The target was a YqcC-like domain-containing protein from Shewanella: MSLYTEKQLRLIEAELKRLQLWQDQPPSAEAMADPTPFACESMTFEQWLQFIFLPKMGEIIAVNGALPSQIALTPMAEHVWQGRAEMRVLITIINQLDEHLSGSN

The starting binder was a nanobody of 119 residues: EVQLVESGGGVVQPGGSLRLSCAASGSTFIILDVYWYRQAAGIERELIATIDFVGDTKYVDSVKGRFTISRDNSENTMYLQMNSLRAEDTGLYYCAAKIFSGRYLHGYWGQGTLVTVSS

The two are predicted to dock like this:
Amino acid sequence: MSLYTEKQLRLIEAELKRLQLWQDQPPSAEAMADPTPFACESMTFEQWLQFIFLPKMGEIIAVNGALPSQIALTPMAEHVWQGRAEMRVLITIINQLDEHLSGSN
Amino acid sequence: EVQLVESGGGVVQPGGSLRLSCAASGSTFIILDVYWYRQAAGIERELIATIDFVGDTKYVDSVKGRFTISRDNSENTMYLQMNSLRAEDTGLYYCAAKIFSGRYLHGYWGQGTLVTVSS
């Protein structure tokens, strides 16, 4: 179960790095923690993947926790990166992860 | 653009229960993290419960064991089940969420729904 998920998470990280979307500096502490709706545009989808999604999934795997089955990231990835052919590999990796988490669990 | 609309508030006796709903509507969006706040008269708005995109929940001590936050992603609706209500739970309850509705993550607030606990 988690071996395939771990692989897909590493592929997402590698693809973000290959695309030069992996950042050394995180978003501000306010963007990372701020629950207020008026702190608009706190991060991009690729920043969220790097700084929120991947670490959280890694934490769940590290403690053998229950992986979420209803994340459904693919529609957002297709929407955000619409028309950008260079993103197709990353979108495919995300879709494979979505299908694995929702269909094979 | 996304709107959050709360419902389910009302008047209830101490020890009673209410279920608040927060429905999201708009164009293409994905709701990530969901928050419930409450505000008593003369006091600043207080975060009381959260549920994140993986379903992990957190509660302030004053509501633990009595309130349950949940979400139904297929209906884009979030809930707060409030049991064993007390007079100090009286206040205006707001949902808030971090939502992707375009290229960036945005925060949204609902308008609030009033809960009054009185005998």
């Amino acid at each position: 179960m988690s071996l395939y998920t771990e692989k897909q998470l590493r592929l997402i990280e590698a693809e973000l790095k290959r695309l030069q979307l992996w950042q050394d500096q995180p978003p501000s502490a306010e963007a990372m923690a701020d629950p207020t709706p008026f702190a608009c545009e706190s991060m991009t989808f690729e920043q969220w993947l790097q700084f929120i999604f991947l670490p959280k999934m890694g934490e769940i795997i590290a403690v053998n926790g229950a992986l979420p089955s209803q994340i459904a990231l693919t529609p957002m990835a297709e929407h955000v990166w619409q028309g950008r052919a260079e993103m197709r590999v990353l979108i495919t990796i995300i879709n494979q992860l979505d299908e694995h988490l929702s269909g094979s669990n | 653009e996304v709107q959050l609309v709360e419902s389910g508030g009302g008047v209830v006796q101490p020890g009673g229960s209410l279920r608040l709903s927060c429905a999201a509507s708009g164009s293409t969006f994905i709701i990530l993290d969901v928050y419930w706040y409450r505000q008593a008269a003369g006091i600043e708005r207080e975060l009381i419960a959260t549920i994140d995109f993986v379903g992990d929940t957190k509660y302030v001590d004053s509501v633990k064991g009595r309130f349950t936050i949940s979400r139904d992603n297929s209906e884009n609706t979030m809930y707060l089940q409030m049991n064993s209500l007390r007079a100090e739970d009286t206040g205006l309850y707001y949902c808030a969420a971090k939502i992707f509705s375009g290229r960036y993550l945005h925060g949204y607030w609902g308008q609030g729904t009033l809960v009054t606990v009185s005998s």

The site had a largely hydrophobic helical face around target Trp48 and Met76, flanked by the charges of Glu46 and Lys56. Beside it, a target loop running from Ala33 to Thr44 offered exposed backbone. The binder's CDR1 and CDR2 lay against the helices, CDR3 spanned helices and loop, and framework Trp109 rested on the loop. Residues are numbered sequentially along each chain, not by an antibody scheme. Every structure here, like every gain, loss or unchanged result, was a computational estimate rather than a measurement.

The first trial combined F53L and F100V. Binder Phe53, in CDR2, lay against the target's Trp48, Ile52, Phe53 and Lys56, while Phe100, in CDR3, touched target Thr44, Phe45, Trp48 and Met76. Given both substitutions, the binder was predicted to bind far worse. It could not be placed reliably on the target; plausibly the smaller side chains left the surface around Trp48 poorly covered.

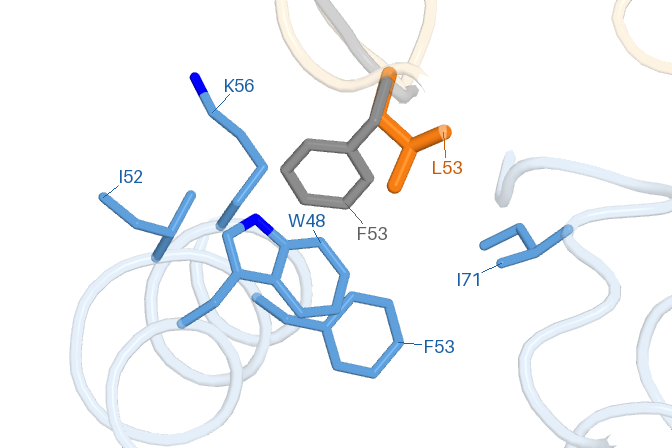
F53L beside target Trp48, Ile52, Phe53 and Lys56, with the old side chain gray, the new one orange and target residues blue. These views use one predicted model apiece and draw its polar contacts as dashes; only those that persist from model to model count as bonds in the text.

Next came G107A, at a CDR3 glycine that only grazed target Thr36, Pro37 and Phe38. This substitution strengthened predicted binding and entered the baseline. Ala107 and binder Trp109 both gained contact with target Pro35, and binder Arg45 reached Pro37, although binder Phe53 left Ile52. The added methyl probably seated the binder more snugly on the loop.

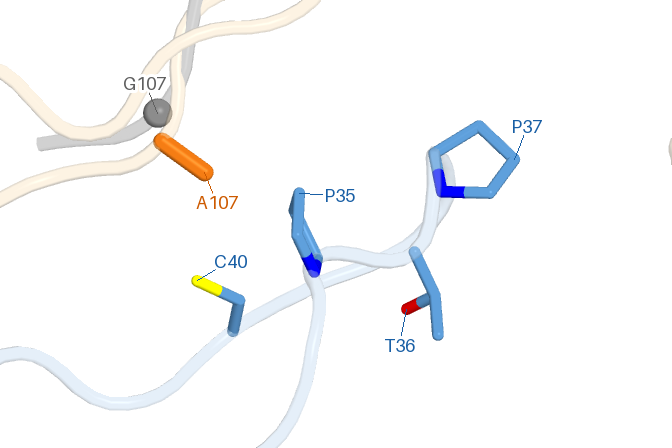
G107A beside target Pro35, Thr36 and Pro37.

K98F replaced a CDR3 lysine that, in this baseline, hydrogen-bonded to the backbone of target Ala31 and Ala33. Relative to the baseline, it seemed in the model to strongly disfavor complex formation. No trustworthy arrangement emerged. A phenyl ring cannot donate hydrogen bonds as lysine does, so the likely cost was an anchor on the loop.

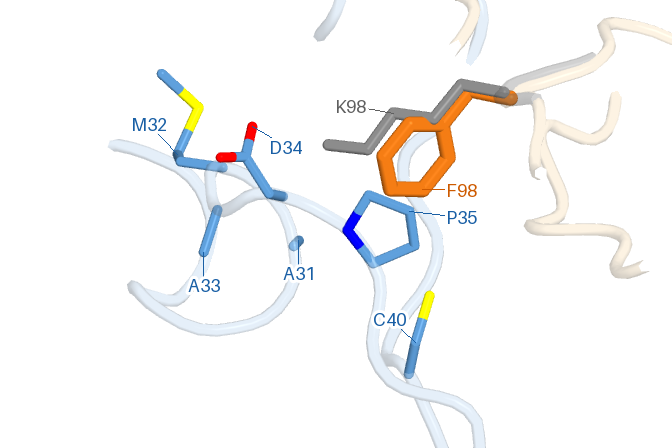
K98F, laid onto the earlier design's pose, near target Ala31, Ala33 and Asp34.

In CDR1, I30F enlarged a residue that rested on target Met76. It raised the computed affinity and was carried forward with G107A. Phe30 kept Met76 and reached target Trp48 and Leu73, suggesting that the ring filled hydrophobic space the isoleucine had left open. Elsewhere, binder Thr28, Phe53 and Arg103 picked up target His79, Ile52 and Thr44 respectively, while some contacts between Asp34 and Pro37 on the target loop were lost.

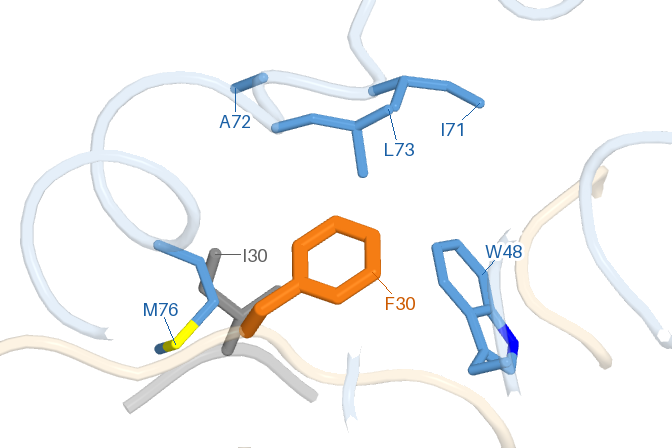
I30F among target Trp48, Leu73 and Met76.

R103F and Y104N were then made together in CDR3. Arg103 touched target Thr44 and Val80, shared a backbone hydrogen bond with Phe45 and formed a salt bridge with Glu46; binder Tyr104 leaned on Thr44. As a result of the pair, predicted affinity fell sharply. Phe103 retained only Val80, and Asn104 hardly reached the target. Losing the arginine's polar interactions looked the likelier cause, though this trial did not separate the substitutions.

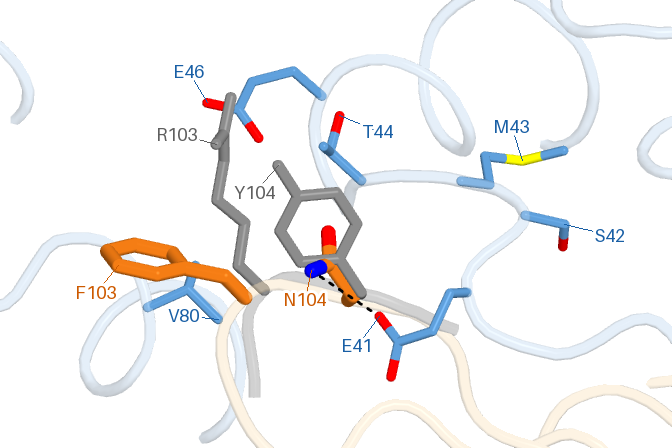
R103F and Y104N near target Thr44, Glu46 and Val80.

G102Y put a ring on a CDR3 glycine that skimmed target Met76, His79 and Val80. With it, the binder was expected to bind worse. Tyr102 settled on His79, and binder Tyr35 and Tyr37 gained loop contacts, but binder Arg103 lost its packing against Thr44 and Val80. The extra bulk, or the loss of glycine's flexibility, may have displaced that neighbor.

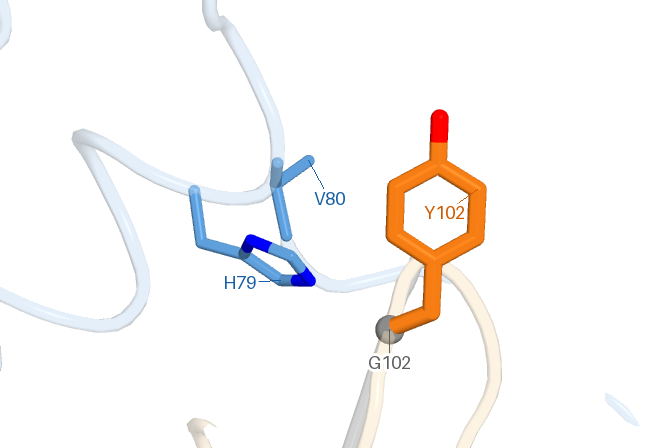
G102Y beside target His79 and Val80.

The next trial paired D56Y in CDR2 with R103L. Asp56 formed a salt bridge with target Lys56, as Arg103 did with target Glu46. The pair greatly weakened modelled binding, and the complex had no dependable geometry. Neither replacement could pair with a charge, which offered a reason without showing which loss mattered more.

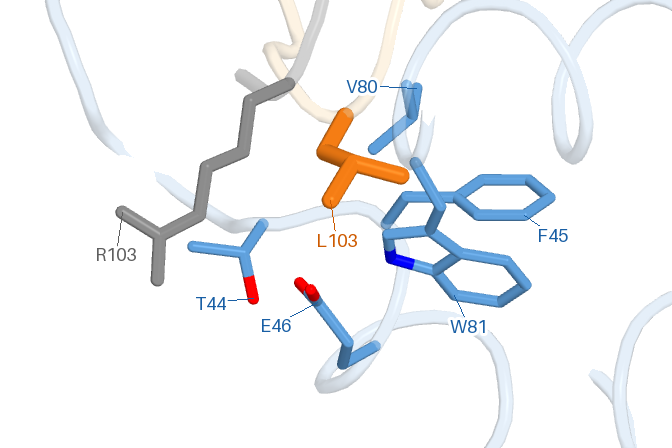
R103L, laid onto the earlier design's pose, near target Thr44, Glu46 and Val80.

Y104K changed the CDR3 tyrosine lying against target Thr44. Relative to the baseline, it seemed to leave predicted complex formation about the same, and it was not kept. Lys104 touched target Ser42 instead, and binder Tyr35 and Tyr37 gained contacts around target Pro37. Apparently this position did not need an aromatic ring.

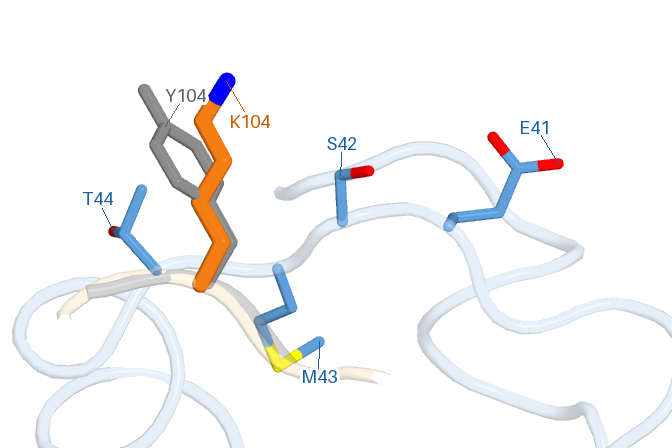
Y104K beside target Ser42, Met43 and Thr44.

R103I exchanged the arginine spanning target Thr44, Phae45, Glu46 and Val80 for a short, branched hydrophobe. It lowered computed affinity steeply and left the binder's placement uncertain. With nothing else changed, this pointed to a need for the arginine's charge, its reach, or both.

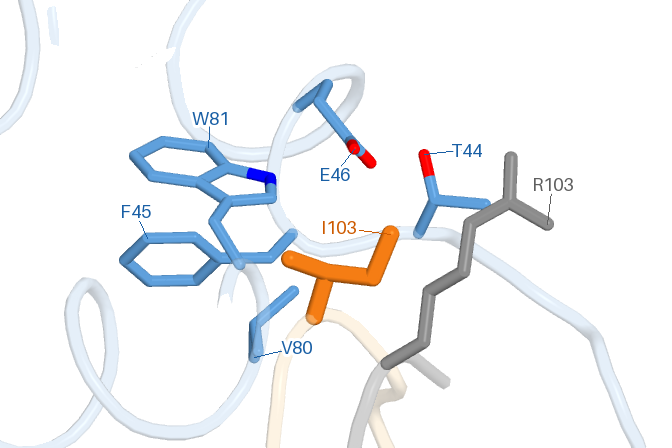
R103I, laid onto the earlier design's pose, near target Phe45, Glu46 and Val80.

F29Y and Y104P followed. Phe29, in CDR1, only brushed target Met76, while Tyr104 lay on target Thr44. With these substitutions, predicted affinity decreased. Tyr29 contacted target Pro75, Met76 and His79, hydrogen-bonding to the histidine, but Pro104 made little contact, and binder Thr28, Phe30 and Arg103 lost His79, Met76 and Thr44 respectively. The tyrosine may merely have taken over its neighbors' contacts, or the proline may have distorted CDR3.

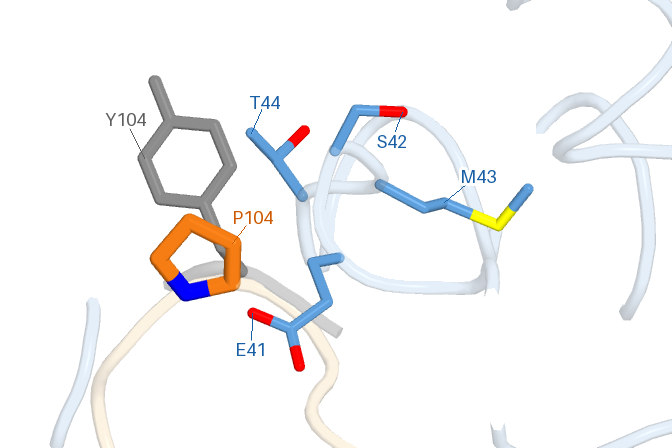
Y104P beside target Glu41, Ser42, Met43 and Thr44.

F53L was then tried alone, at a CDR2 ring that by now touched the target's Trp48, Ile52, Phe53, Lys56 and Ile71. Given leucine there, the binder was predicted to bind worse. Leu53 held only Trp48 and Ile71, and a new hydrogen bond from binder Tyr37 to the target's Pro35 backbone did not compensate. Leucine seemed too small for the patch. The larger loss in the first trial suggested that F100V had also hurt, although the baselines differed.

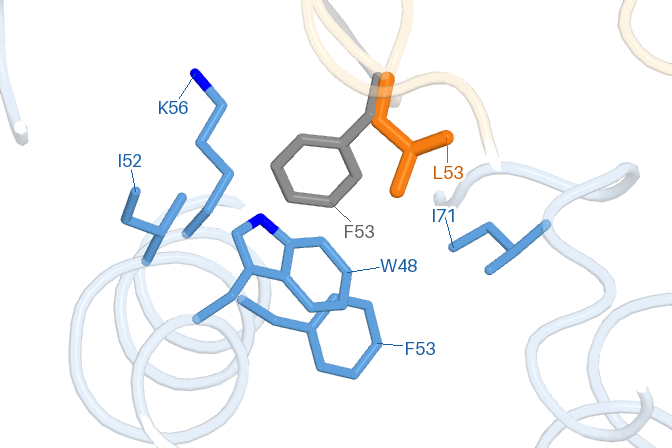
F53L among target Trp48, Ile52, Phe53, Lys56 and Ile71.

L32R introduced a charge at a CDR1 leucine resting on target Trp48. It weakened predicted binding severely. Arg32 still lay against Trp48, so the contacts did not explain the result; the cost of partly burying a charge was one possibility.

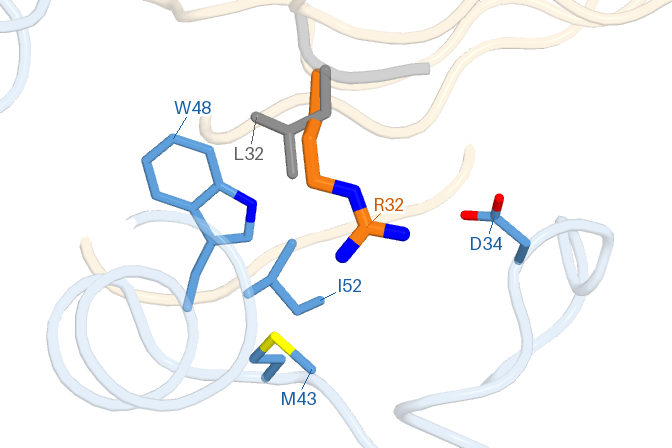
L32R near target Asp34, Met43, Trp48 and Ile52.

R103L, now on its own, replaced the arginine that paired with target Glu46 and touched Thr44, Phae45 and Val80. Against the baseline, it was computed to strongly disfavor the complex, and no reliable binding mode was found. Leucine, like isoleucine, presumably lacked the charge and length required. This could have accounted for the earlier result with D56Y, whose own effect remained unknown.

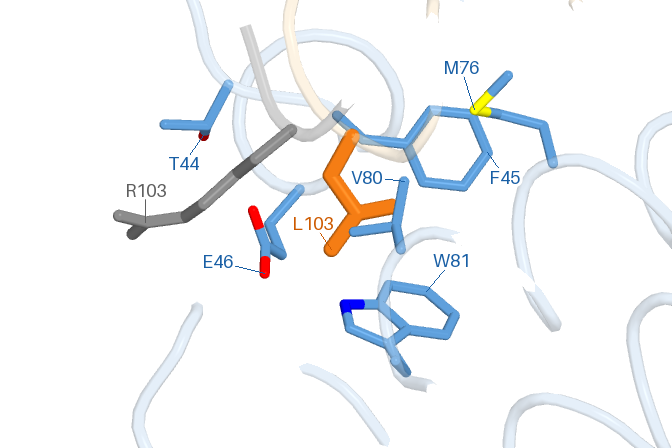
R103L, laid onto the earlier design's pose, near target Glu46, Met76 and Val80.

L32I and R103M altered the leucine on target Trp48 and the arginine at target Glu46 together. As a result, expected affinity dropped a long way, again without a credible placement. Methionine is long and flexible but neutral, so the outcome fitted a need for charge at binder position 103, although Ile32 may have contributed.

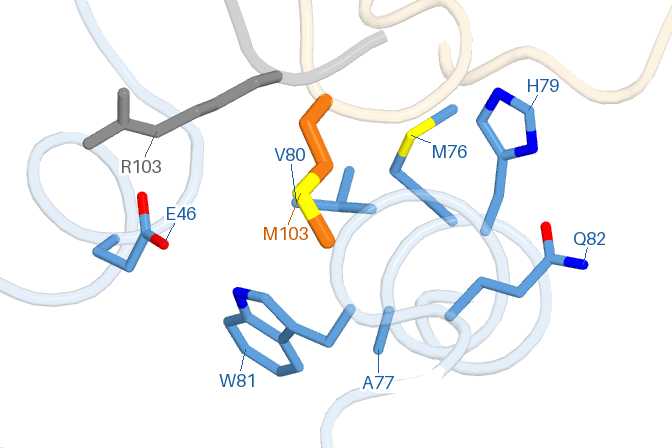
R103M, laid onto the earlier design's pose, near target Glu46, Val80 and Trp81.

L32P was combined with S101A. Leu32 touched target Trp48, and Ser101, in CDR3, made only glancing contact with target Met76 and His79. The pair raised predicted affinity, and both joined the baseline. Pro32 stayed on Trp48, and the Ala101 backbone hydrogen-bonded to His79. Binder Tyr35 and Leu47 gained target Asp34, and binder Tyr37 bonded to the Pro35 backbone, while binder Phe53 lost Ile52. A subtle reshaping of the binder's loops was plausible, but neither substitution could be credited alone.

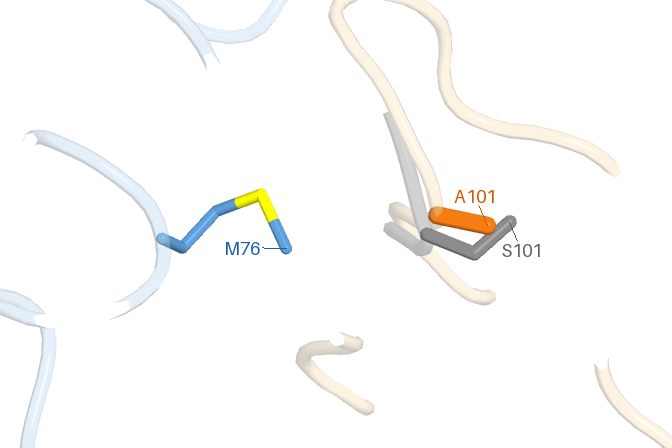
S101A beside target Met76.

V54N and F100P changed a CDR2 valine lying on target Lys56, Ile60 and Pro68, and the CDR3 ring covering target Thr44, Phe45, Trp48 and Met76. With both, modelled affinity decreased greatly. Asn54 lost Lys56, and Pro100 touched Met76, His79 and Val80, away from Trp48. Binder Phe30 also lost Trp48 and Met76, and Thr28 lost His79, as binder Phe29 moved onto Pro75, Met76 and His79. Uncovering Trp48 was a likely cost, though the substitutions were not tested separately.

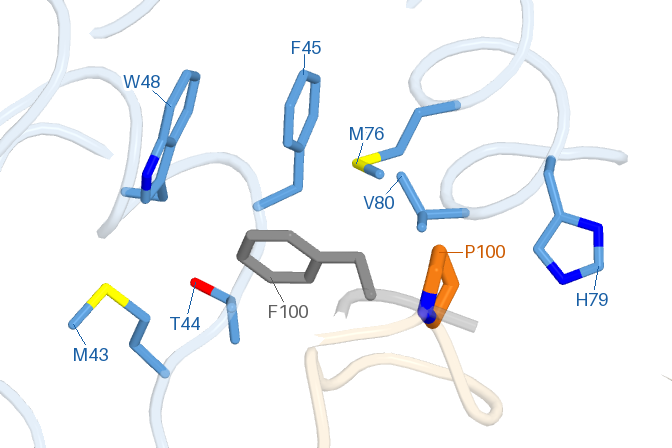
F100P among target Thr44, Phe45, Trp48 and Met76.

The best design overall carried I30F, L32P, S101A and G107A, and was predicted to bind far better than the start, with a confidently modelled interface: EVQLVESGGGVVQPGGSLRLSCAASGSTFFIPDVYWYRQAAGIERELIATIDFVGDTKYVDSVKGRFTISRDNSENTMYLQMNSLRAEDTGLYYCAAKIFAGRYLHAYWGQGTLVTVSS

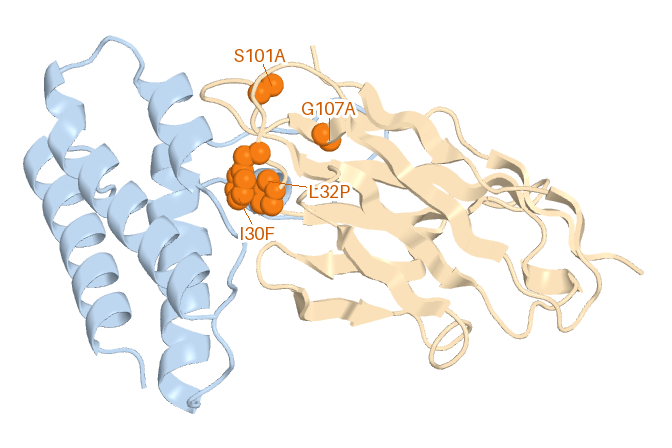
The whole final complex, with the target pale blue, the binder pale orange and side chains that differ from the start as orange spheres.

Taken together, the predictions favored aromatic rings at binder positions 30 and 53, and probably 100, gathered around target Trp48, with a compact, uncharged residue at 32. They favored polar anchors around that core: binder Arg103 for target Glu46, and binder Lys98 for the loop backbone. Binder Asp52 and Asp56 paired with target Lys56, though neither was tested alone. Alanine suited binder position 107, Pro32 and Ala101 helped as a pair, and position 104 tolerated lysine. The changes to avoid were hydrophobic replacements at 98 or 103, a smaller side chain at 53, arginine at 32, bulk at 102 and, less certainly, proline at 100 or 104.